The target was a DUF3836 domain-containing protein from Bacteroidaceae.

Target sequence: MKTMNLKKAASVMVLASVATVMSAQTPEKLFNDELAGKRVTVREVCAKTDMGYVKSVRSEMVYSDKGELQSKDIYRWNETSQSWKLSRSYDYAAEGIRFTDYER

Starting minibinder sequence: SRTWYVKDKREHQGLENQVIDHIDMLPDKEYRKAINELIKALRKQLRKLRVKDKKLRKNTKAEIKGAIAVLKADKASL

Predicted structure:
Amino acid sequence: MKTMNLKKAASVMVLASVATVMSAQTPEKLFNDELAGKRVTVREVCAKTDMGYVKSVRSEMVYSDKGELQSKDIYRWNETSQSWKLSRSYDYAAEGIRFTDYER
Amino acid sequence: SRTWYVKDKREHQGLENQVIDHIDMLPDKEYRKAINELIKALRKQLRKLRVKDKKLRKNTKAEIKGAIAVLKADKASL
């Protein structure tokens, strides 16, 4: 199996430039994480609003035995149903990252 | 389980993962504008990329193009 070292390839030049744009786009957020060792397996994000912090996104991550991210499911909070709704699933394959979008 | 809060926390990941994590947290109101700004910034970096090592340059270009592809796909799903 071919291993790509993507973290090293992008980290110095491109991340710094793109991070500036991302920082301007992301107001205050709170994270509530569950870990297995050093790895985050669940991340719930609350966003700040005029009425306080509200649920926004829940991410669930699955890793290989070697600690490589294999999949990530993204749920978005639906205020009407008061429930997490699956919005997208990512699959991290050797040939690239694929995703599936789900209906609201 | 542990609970903590982050005011401005960033975790270093690969570029595609960072872009994905970022756009997934964007509010719907500013979603399209933010995606366009990110695509523009990434295209600028692709044009300006100066890396001596051929293998690193190729991999970095591929990573930028992958991030752009994710953003374009996400935008098209609206």
């Amino acid at each position: 199996m071919k291993t790509m070292n993507l973290k090293k390839a992008a980290s110095v030049m491109v991340l710094a430039s793109v991070a500036t744009v991302m920082s301007a786009q992301t107001p205050e957020k709170l994270f509530n994480d569950e870990l297995a060792g050093k790895r985050v397996t669940v991340r719930e994000v609350c966003a700040k609003t005029d009425m306080g912090y509200v649920k926004s996104v829940r991410s669930e991550m699955v890793y290989s035995d070697k600690g490589e991210l294999q999949s990530k499911d993204i749920y978005r909070w639906n205020e009407t149903s008061q429930s997490w709704k699956l919005s997208r699933s990512y699959d991290y394959a050797a040939e690239g990252i694929r995703f599936t979008d789900y209906e609201r | 389980s542990r609970t903590w809060y982050v005011k401005d926390k960033r975790e270093h990941q690969g570029l595609e993962n960072q872009v994905i994590d970022h756009i997934d947290m964007l509010p719907d109101k500013e979603y399209r504008k933010a995606i366009n700004e990110l695509i523009k910034a990434l295209r600028k970096q692709l044009r300006k990329l100066r890396v001596k090592d051929k293998k690193l340059r190729k991999n970095t270009k591929a990573e930028i193009k992958g991030a752009i592809a994710v953003l374009k796909a996400d935008k098209a799903s609206l």

The structures and outcomes described here are a model's predictions, plausible but not verified by measurement.

The first candidate carried E16R and Q18G in the binder's first helix. Glu16 had only grazed target Ile97, while Gln18 had rested against target Leu15. By the model, the candidate was less likely to bind than the starting design, which remained the template, the best design so far. No reliable binding pose emerged. Glycine removes side-chain packing and tends to loosen a helix, but the charge reversal could also have contributed.

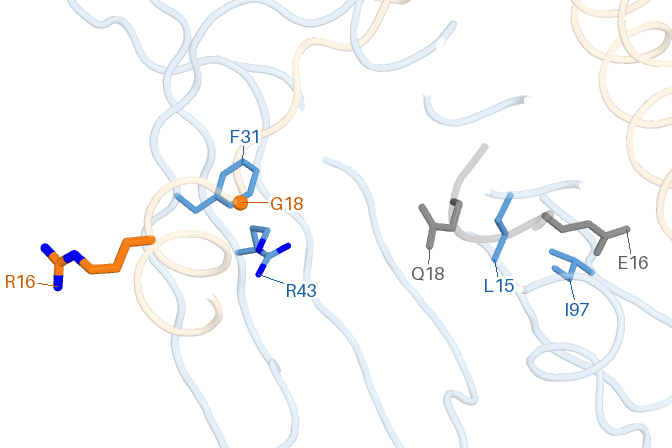
E16R and Q18G laid onto the template's pose, with old side chains in gray, new ones in orange, and target Leu15, Phe31, Arg43 and Ile97 in blue. In every panel, a dashed line is a polar contact in that particular model; the text follows the consensus of the predictions, so the two can differ.

The second candidate paired I20W with H22L in the same helix. Ile20 had lain against target Tyr90 and Ile97, and His22 had touched target Met22 and Thr26 while hydrogen bonding to Gln25. The model judged binding less likely and could not place the binder with confidence. Tryptophan may have been too bulky, and leucine could not supply histidine's side-chain hydrogen bond.

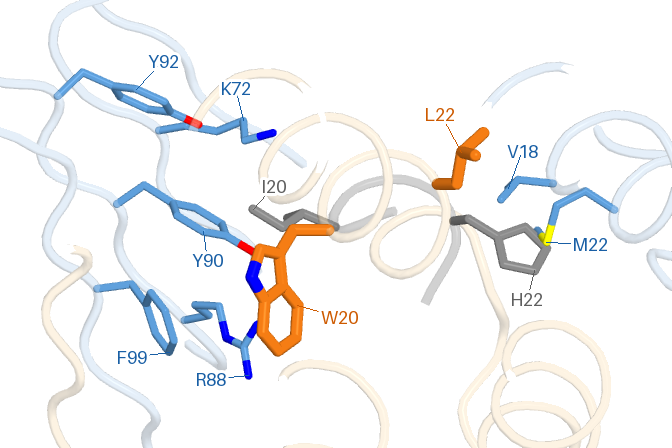
I20W and H22L, with target Met22, Tyr90, Tyr92 and Phe99.

H22M was then tried alone, replacing the histidine that met target Met22, Gln25 and Thr26. This candidate was also predicted to be less likely to bind, and its pose was uncertain. Both nonpolar replacements had now fared poorly, suggesting that the ring's shape or its hydrogen bond mattered.

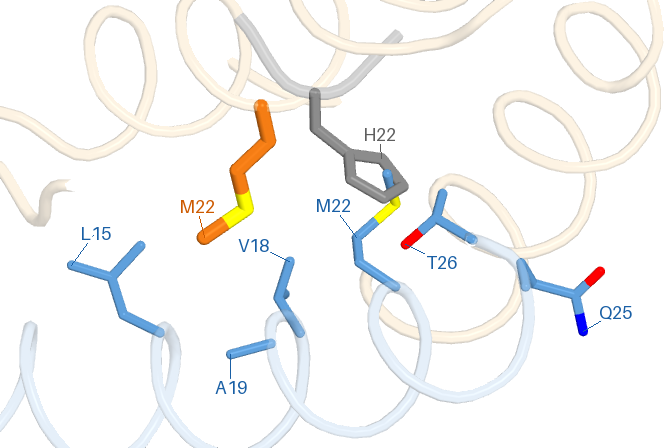
H22M, with target Met22, Gln25 and Thr26.

Next came V6I in the binder's strand and Q45S in its second helix. Val6 had brushed target Phe31, and Gln45 had leaned on and hydrogen bonded to target Ser17. The modelled likelihood of binding fell. With no dependable pose, the cause was unclear, although serine may have been too short to reach as glutamine had.

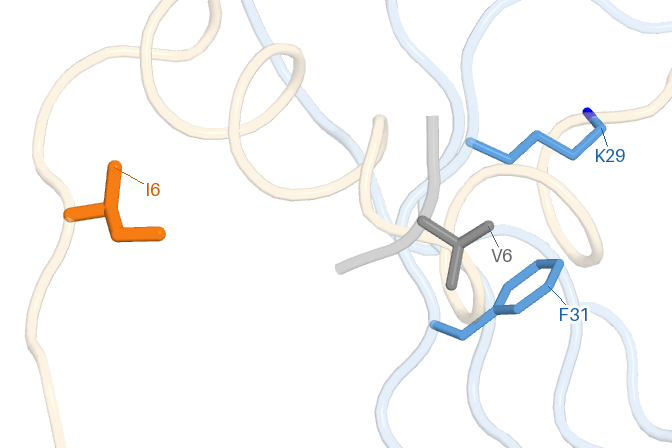
V6I laid onto the template's pose, with target Lys29 and Phe31.

E37T changed a glutamate in the binder's second helix that had hydrogen bonded to target Gln25. The model rated this candidate less likely to bind and gave it no clear placement. Threonine is shorter, and its branching next to the backbone suits helices poorly, so either property might have been responsible.

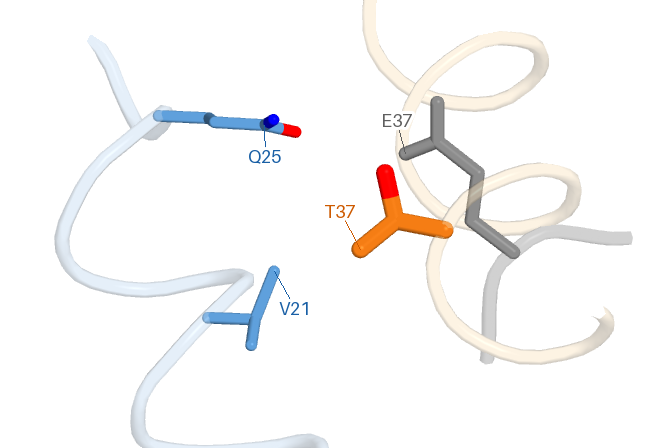
E37T, with target Val21 and Gln25.

The sixth candidate combined D21Q and R50L. Asp21, in the binder's first helix, had formed a salt bridge with target Lys72, whereas the binder's loop residue Arg50 had no lasting target contact. Binding became less likely in the model, so the starting design was still the template. The pose was unresolved. Losing the charge pair was a plausible cause, though the mutations were not separated.

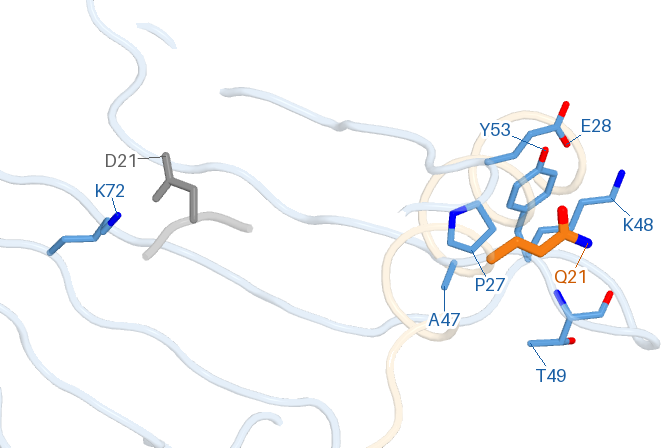
D21Q laid onto the template's pose, with target residues including Lys48, Tyr53 and Lys72.

D8V altered a loop residue just past the binder's strand, where Asp8 had made no consistent contact with the target. By the model, this candidate was more likely to bind, and it became the template. The pose shifted: Val8 packed against target Ile97, and its backbone hydrogen bonded to the backbone of target Glu95 and Gly96. Binder Ser1, Thr3 and Trp4 gained contacts with target Tyr102, Thr100 and Arg88, respectively, while some helix contacts were lost. Valine favors an extended backbone and probably helped the binder's strand pair with the target's, while offering the isoleucine a nonpolar partner.

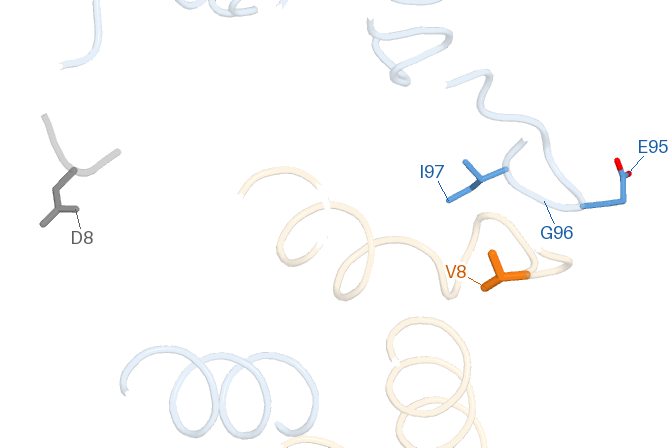
D8V, with the old binder laid onto the new pose beside target Glu95, Gly96 and Ile97.

Q13S and L56A followed, in the binder's first and third helices. Gln13 had hydrogen bonded to the backbone of target Ala93 and touched Ile97, while Leu56 had sat against target Lys7 and Ala10. The model found the candidate far less likely to bind, with no trustworthy pose. Shortening both side chains may have weakened separate parts of the interface at once.

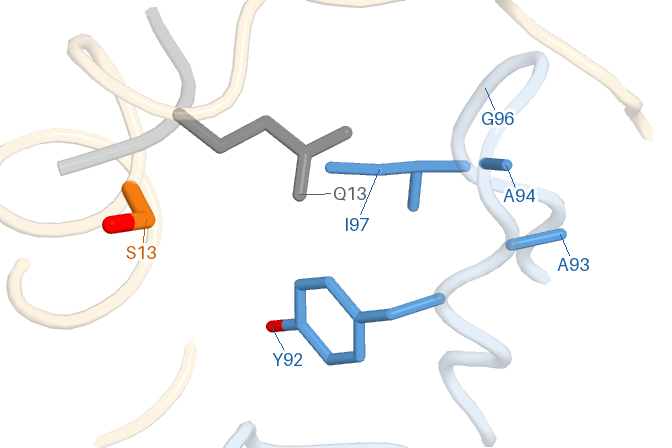
Q13S, with target Tyr92, Ala93 and Ile97.

The ninth candidate carried W4F and L26V. In the binder's strand, Trp4 had paired with the backbone of target Phe99 and contacted Arg88, Phe99 and Asp101. Binder Leu26, in a loop, had touched target Gln25 and made a backbone hydrogen bond to target Arg76. Binding was predicted to be less likely, and the template stood. No settled pose was available to show which mutation was responsible.

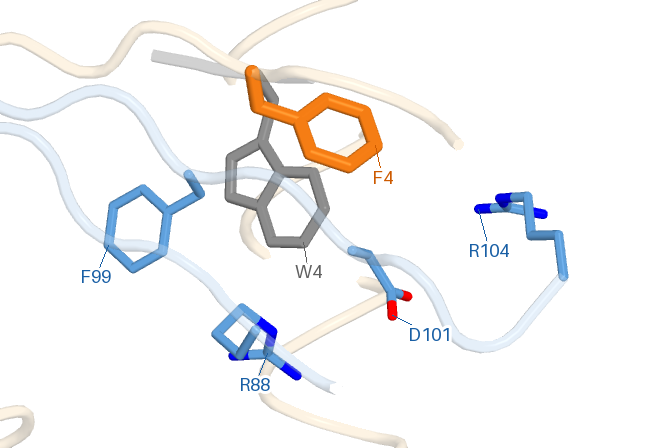
W4F, with target Arg88, Phe99 and Asp101.

E37S and D74L were tested together. Binder Glu37 had hydrogen bonded to target Gln25, and Asp74, in the binder's third helix, had formed a salt bridge with target Arg88. The pair made binding more likely by the model, and both were carried forward. Ser37 only skimmed target Val21 and Gln25, while Leu74 packed against target Arg88 and Phe99. Binder Asp24 now bridged to target Arg88, and binder Tyr31 engaged target Arg76, although some strand contacts disappeared. Leucine plausibly suited the aromatic ring and the arginine's hydrocarbon stem while another acid paired with the charge, but its contribution was not isolated.

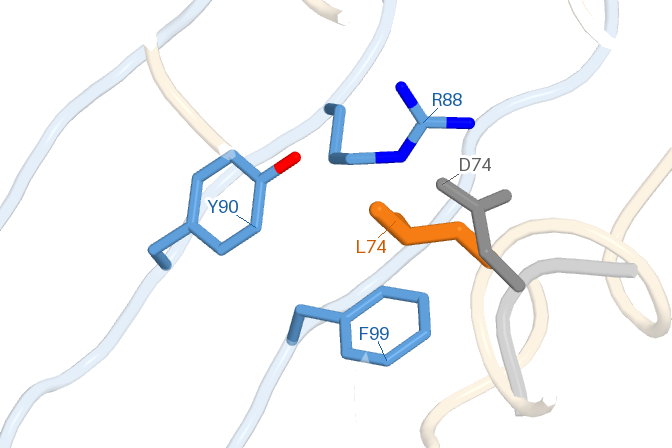
D74L, with target Arg88, Tyr90 and Phe99.

The next candidate introduced Q13K and L74V. Gln13 had contacted target Ile97 and the Ala93 backbone, and Leu74 had covered target Arg88 and Phe99. In the model it was less likely to bind. Lys13 hardly reached target Ala93 and Ala94, Val74 kept only target Phe99, and binder Arg10 lost contacts with target Glu68, Tyr92 and Ala94. Valine's shorter reach and the loss of glutamine's hydrogen bond were both reasonable explanations.

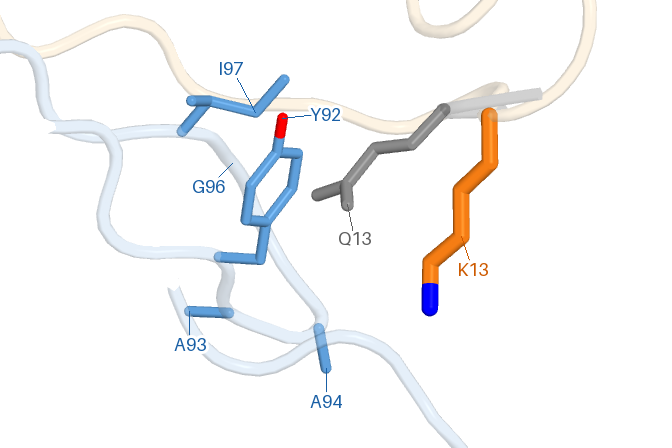
Q13K, with target Ala93, Ala94 and Ile97.

L78Y replaced the binder's C-terminal leucine, which had lightly touched target Arg104. The candidate was about as likely to bind as the template, by the model, and was not kept. Tyr78 merely grazed target Asp101. Binder Asp28 gained a salt bridge to target Arg104 as binder Tyr31 lost its hold on target Arg76. The terminal position seemed too peripheral to matter much.

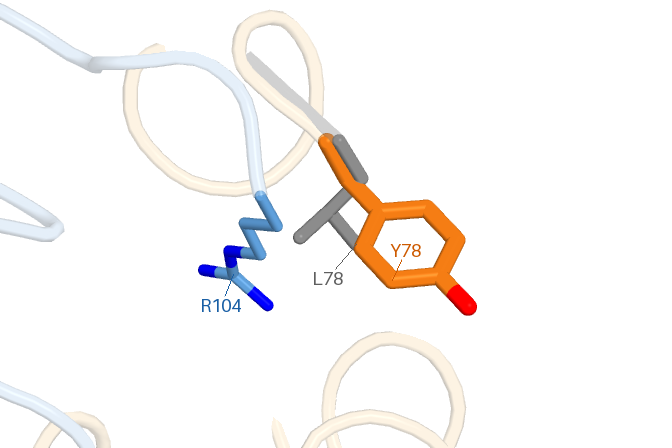
L78Y, with target Arg104.

W4F then returned on its own. In this template, Trp4 had packed against target Phe99 and Asp101 and paired with the Phe99 backbone. The model considered the candidate more likely to bind, making it the new template. Phe4 kept both the pairing and the packing with target Phe99, and binder Asp28 gained a salt bridge to target Arg104. The smaller ring apparently sufficed, though the contacts did not clearly explain the gain. This cast suspicion on L26V in the earlier pair, with the caveat that the template had since changed.

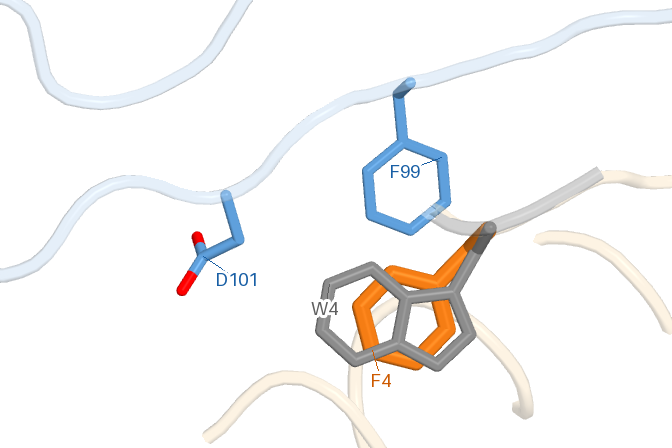
W4F, with target Phe99 and Asp101.

N17I and Y31D changed the binder's first and second helices. Asn17 had rested on target Tyr92, while Tyr31 had hydrogen bonded to target Arg76 and Arg88 and lain against the former. The predicted likelihood of binding dropped sharply, and no convincing pose remained. Aspartate, despite its complementary charge, may have lacked the reach of tyrosine, or isoleucine may have fitted poorly where a small polar residue had been.

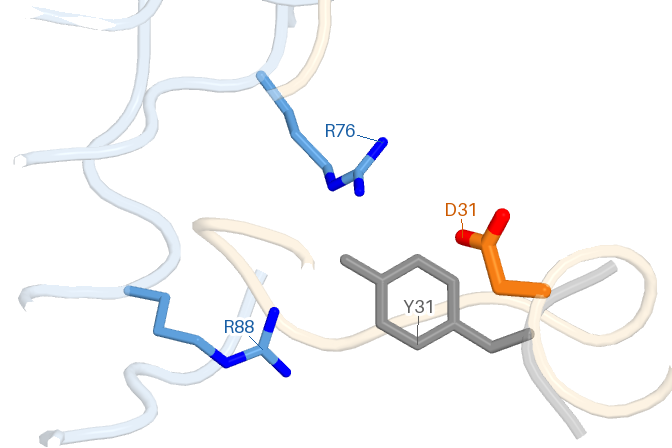
Y31D laid onto the template's pose, with target Arg76 and Arg88.

T3H altered the binder's strand, where Thr3 had touched target Arg98 and hydrogen bonded to target Thr100. The modelled chance of binding was essentially unchanged, so threonine stayed. His3 preserved the hydrogen bond and packed against target Thr100, suggesting that either polar side chain could serve.

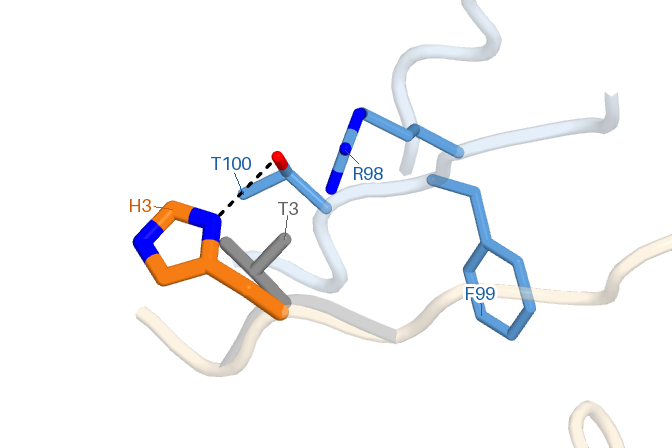
T3H, with target Arg98, Phe99 and Thr100.

S77W lay near the end of the binder's third helix. Ser77 had hydrogen bonded to target Arg88 and nestled against target Phe99 and Asp101. The candidate came out of the model less likely to bind. Trp77 contacted target Asp101, Tyr102 and Glu103 without that hydrogen bond. Binder Ala73 also lost target Phe99, and binder Asp28 lost target Arg104. The large ring probably could not occupy serine's place and disturbed nearby contacts.

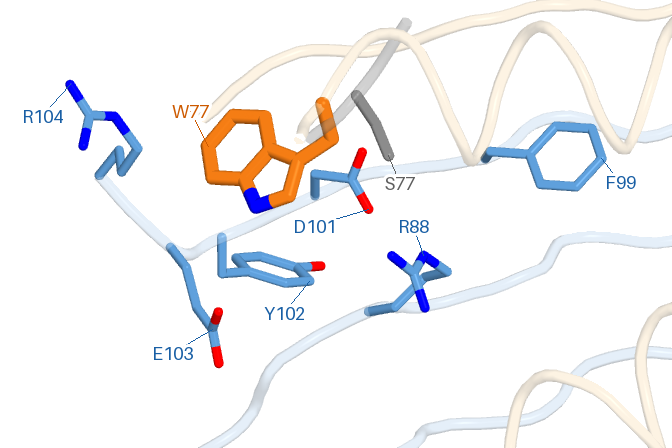
S77W, with target Arg88, Phe99, Asp101, Tyr102 and Glu103.

Another candidate combined L26W and S77D. Leu26 had made a backbone hydrogen bond to target Arg76, and Ser77 had met target Arg88, Phe99 and Asp101. By the model, binding was far less likely. Trp26 kept the backbone bond and added packing against target Gln25, Thr26 and Pro27, but binder Tyr31 lost target Arg76. Asp77 formed a salt bridge with target Arg88 while sitting close to the negatively charged target Asp101. Charge repulsion, crowding by tryptophan, or both may have outweighed the added contacts.

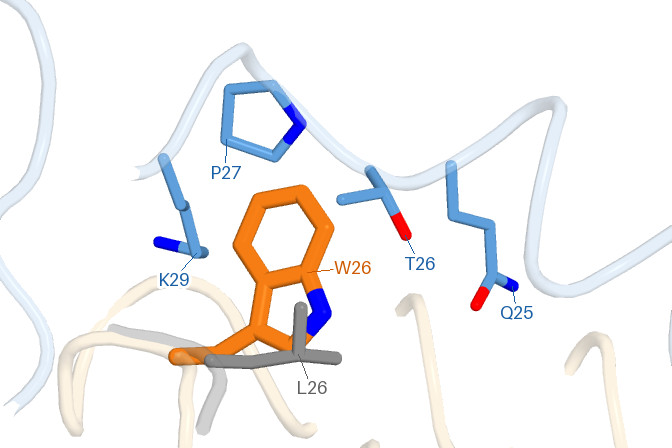
L26W, with target Gln25, Thr26, Pro27 and Lys29.

E16A and D28P came next. Glu16 had been in marginal contact with target Ile97, and Asp28, at the start of the binder's second helix, had formed salt bridges with target Arg76 and Arg104. The model rated the candidate more likely to bind, and both mutations entered the template. Ala16 remained marginal and Pro28 packed against target Arg76, while binder Tyr31 lost some of its arginine contacts. The interface alone did not explain the gain. Alanine favors helices and proline often suits a helix's first turn, so either may have steadied the fold.

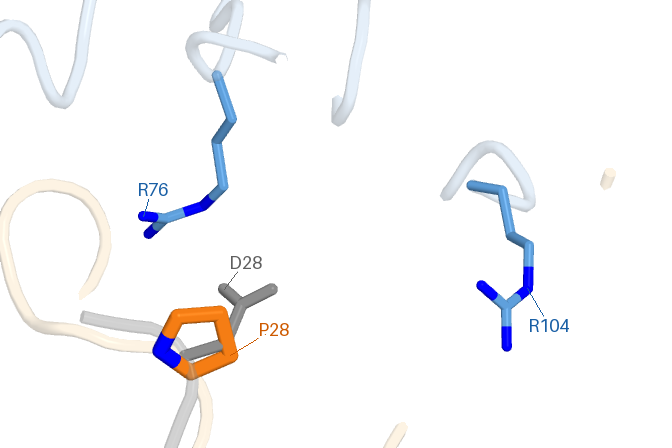
D28P, with target Arg76 and Arg104.

That candidate was the best overall. It carried W4F, D8V, E16A, D28P, E37S and D74L, and by the model it was far more likely to bind than the starting design, with a confidently predicted interface.

Final sequence: SRTFYVKVKREHQGLANQVIDHIDMLPPKEYRKAINSLIKALRKQLRKLRVKDKKLRKNTKAEIKGAIAVLKALKASL

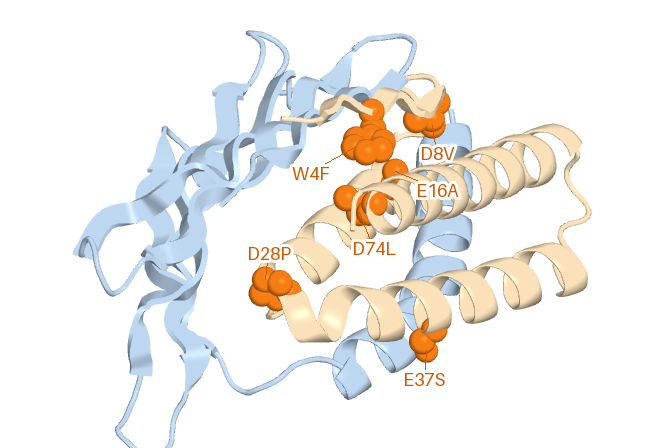
The whole final complex, with the target in pale blue, the binder in pale orange, and side chains that differ from the start as orange spheres.

The predictions favored a binder strand paired along target Glu95 to Asp101, with valine at binder position 8 against target Ile97 and phenylalanine at position 4 against target Phe99. In the binder's third helix, the preferred designs had a nonpolar leucine at 74, reaching target Arg88 and Phe99, and a small, neutral serine at 77. They also retained the binder's polar Gln13, Asn17 and His22, its acids Asp21 and Asp24 opposite target Lys72 and Arg88, and its Tyr31 beside target Arg76. Nonpolar binder Leu38, Leu42, Leu56 and Ile64 lined the target's helical region, though none was tested alone.

The predictions disfavored methionine at binder position 22, threonine at 37 and a bulky ring at 77. Paired mutations suggested, less firmly, avoiding an acid near target Asp101, glycine within the binder's first helix, and replacements for binder Gln13 or Leu26. Binder positions 3 and 78 tolerated the changes tried. Overall, the model favored backbone pairing and side chains sized to their sites, even in candidates that gave up a salt bridge.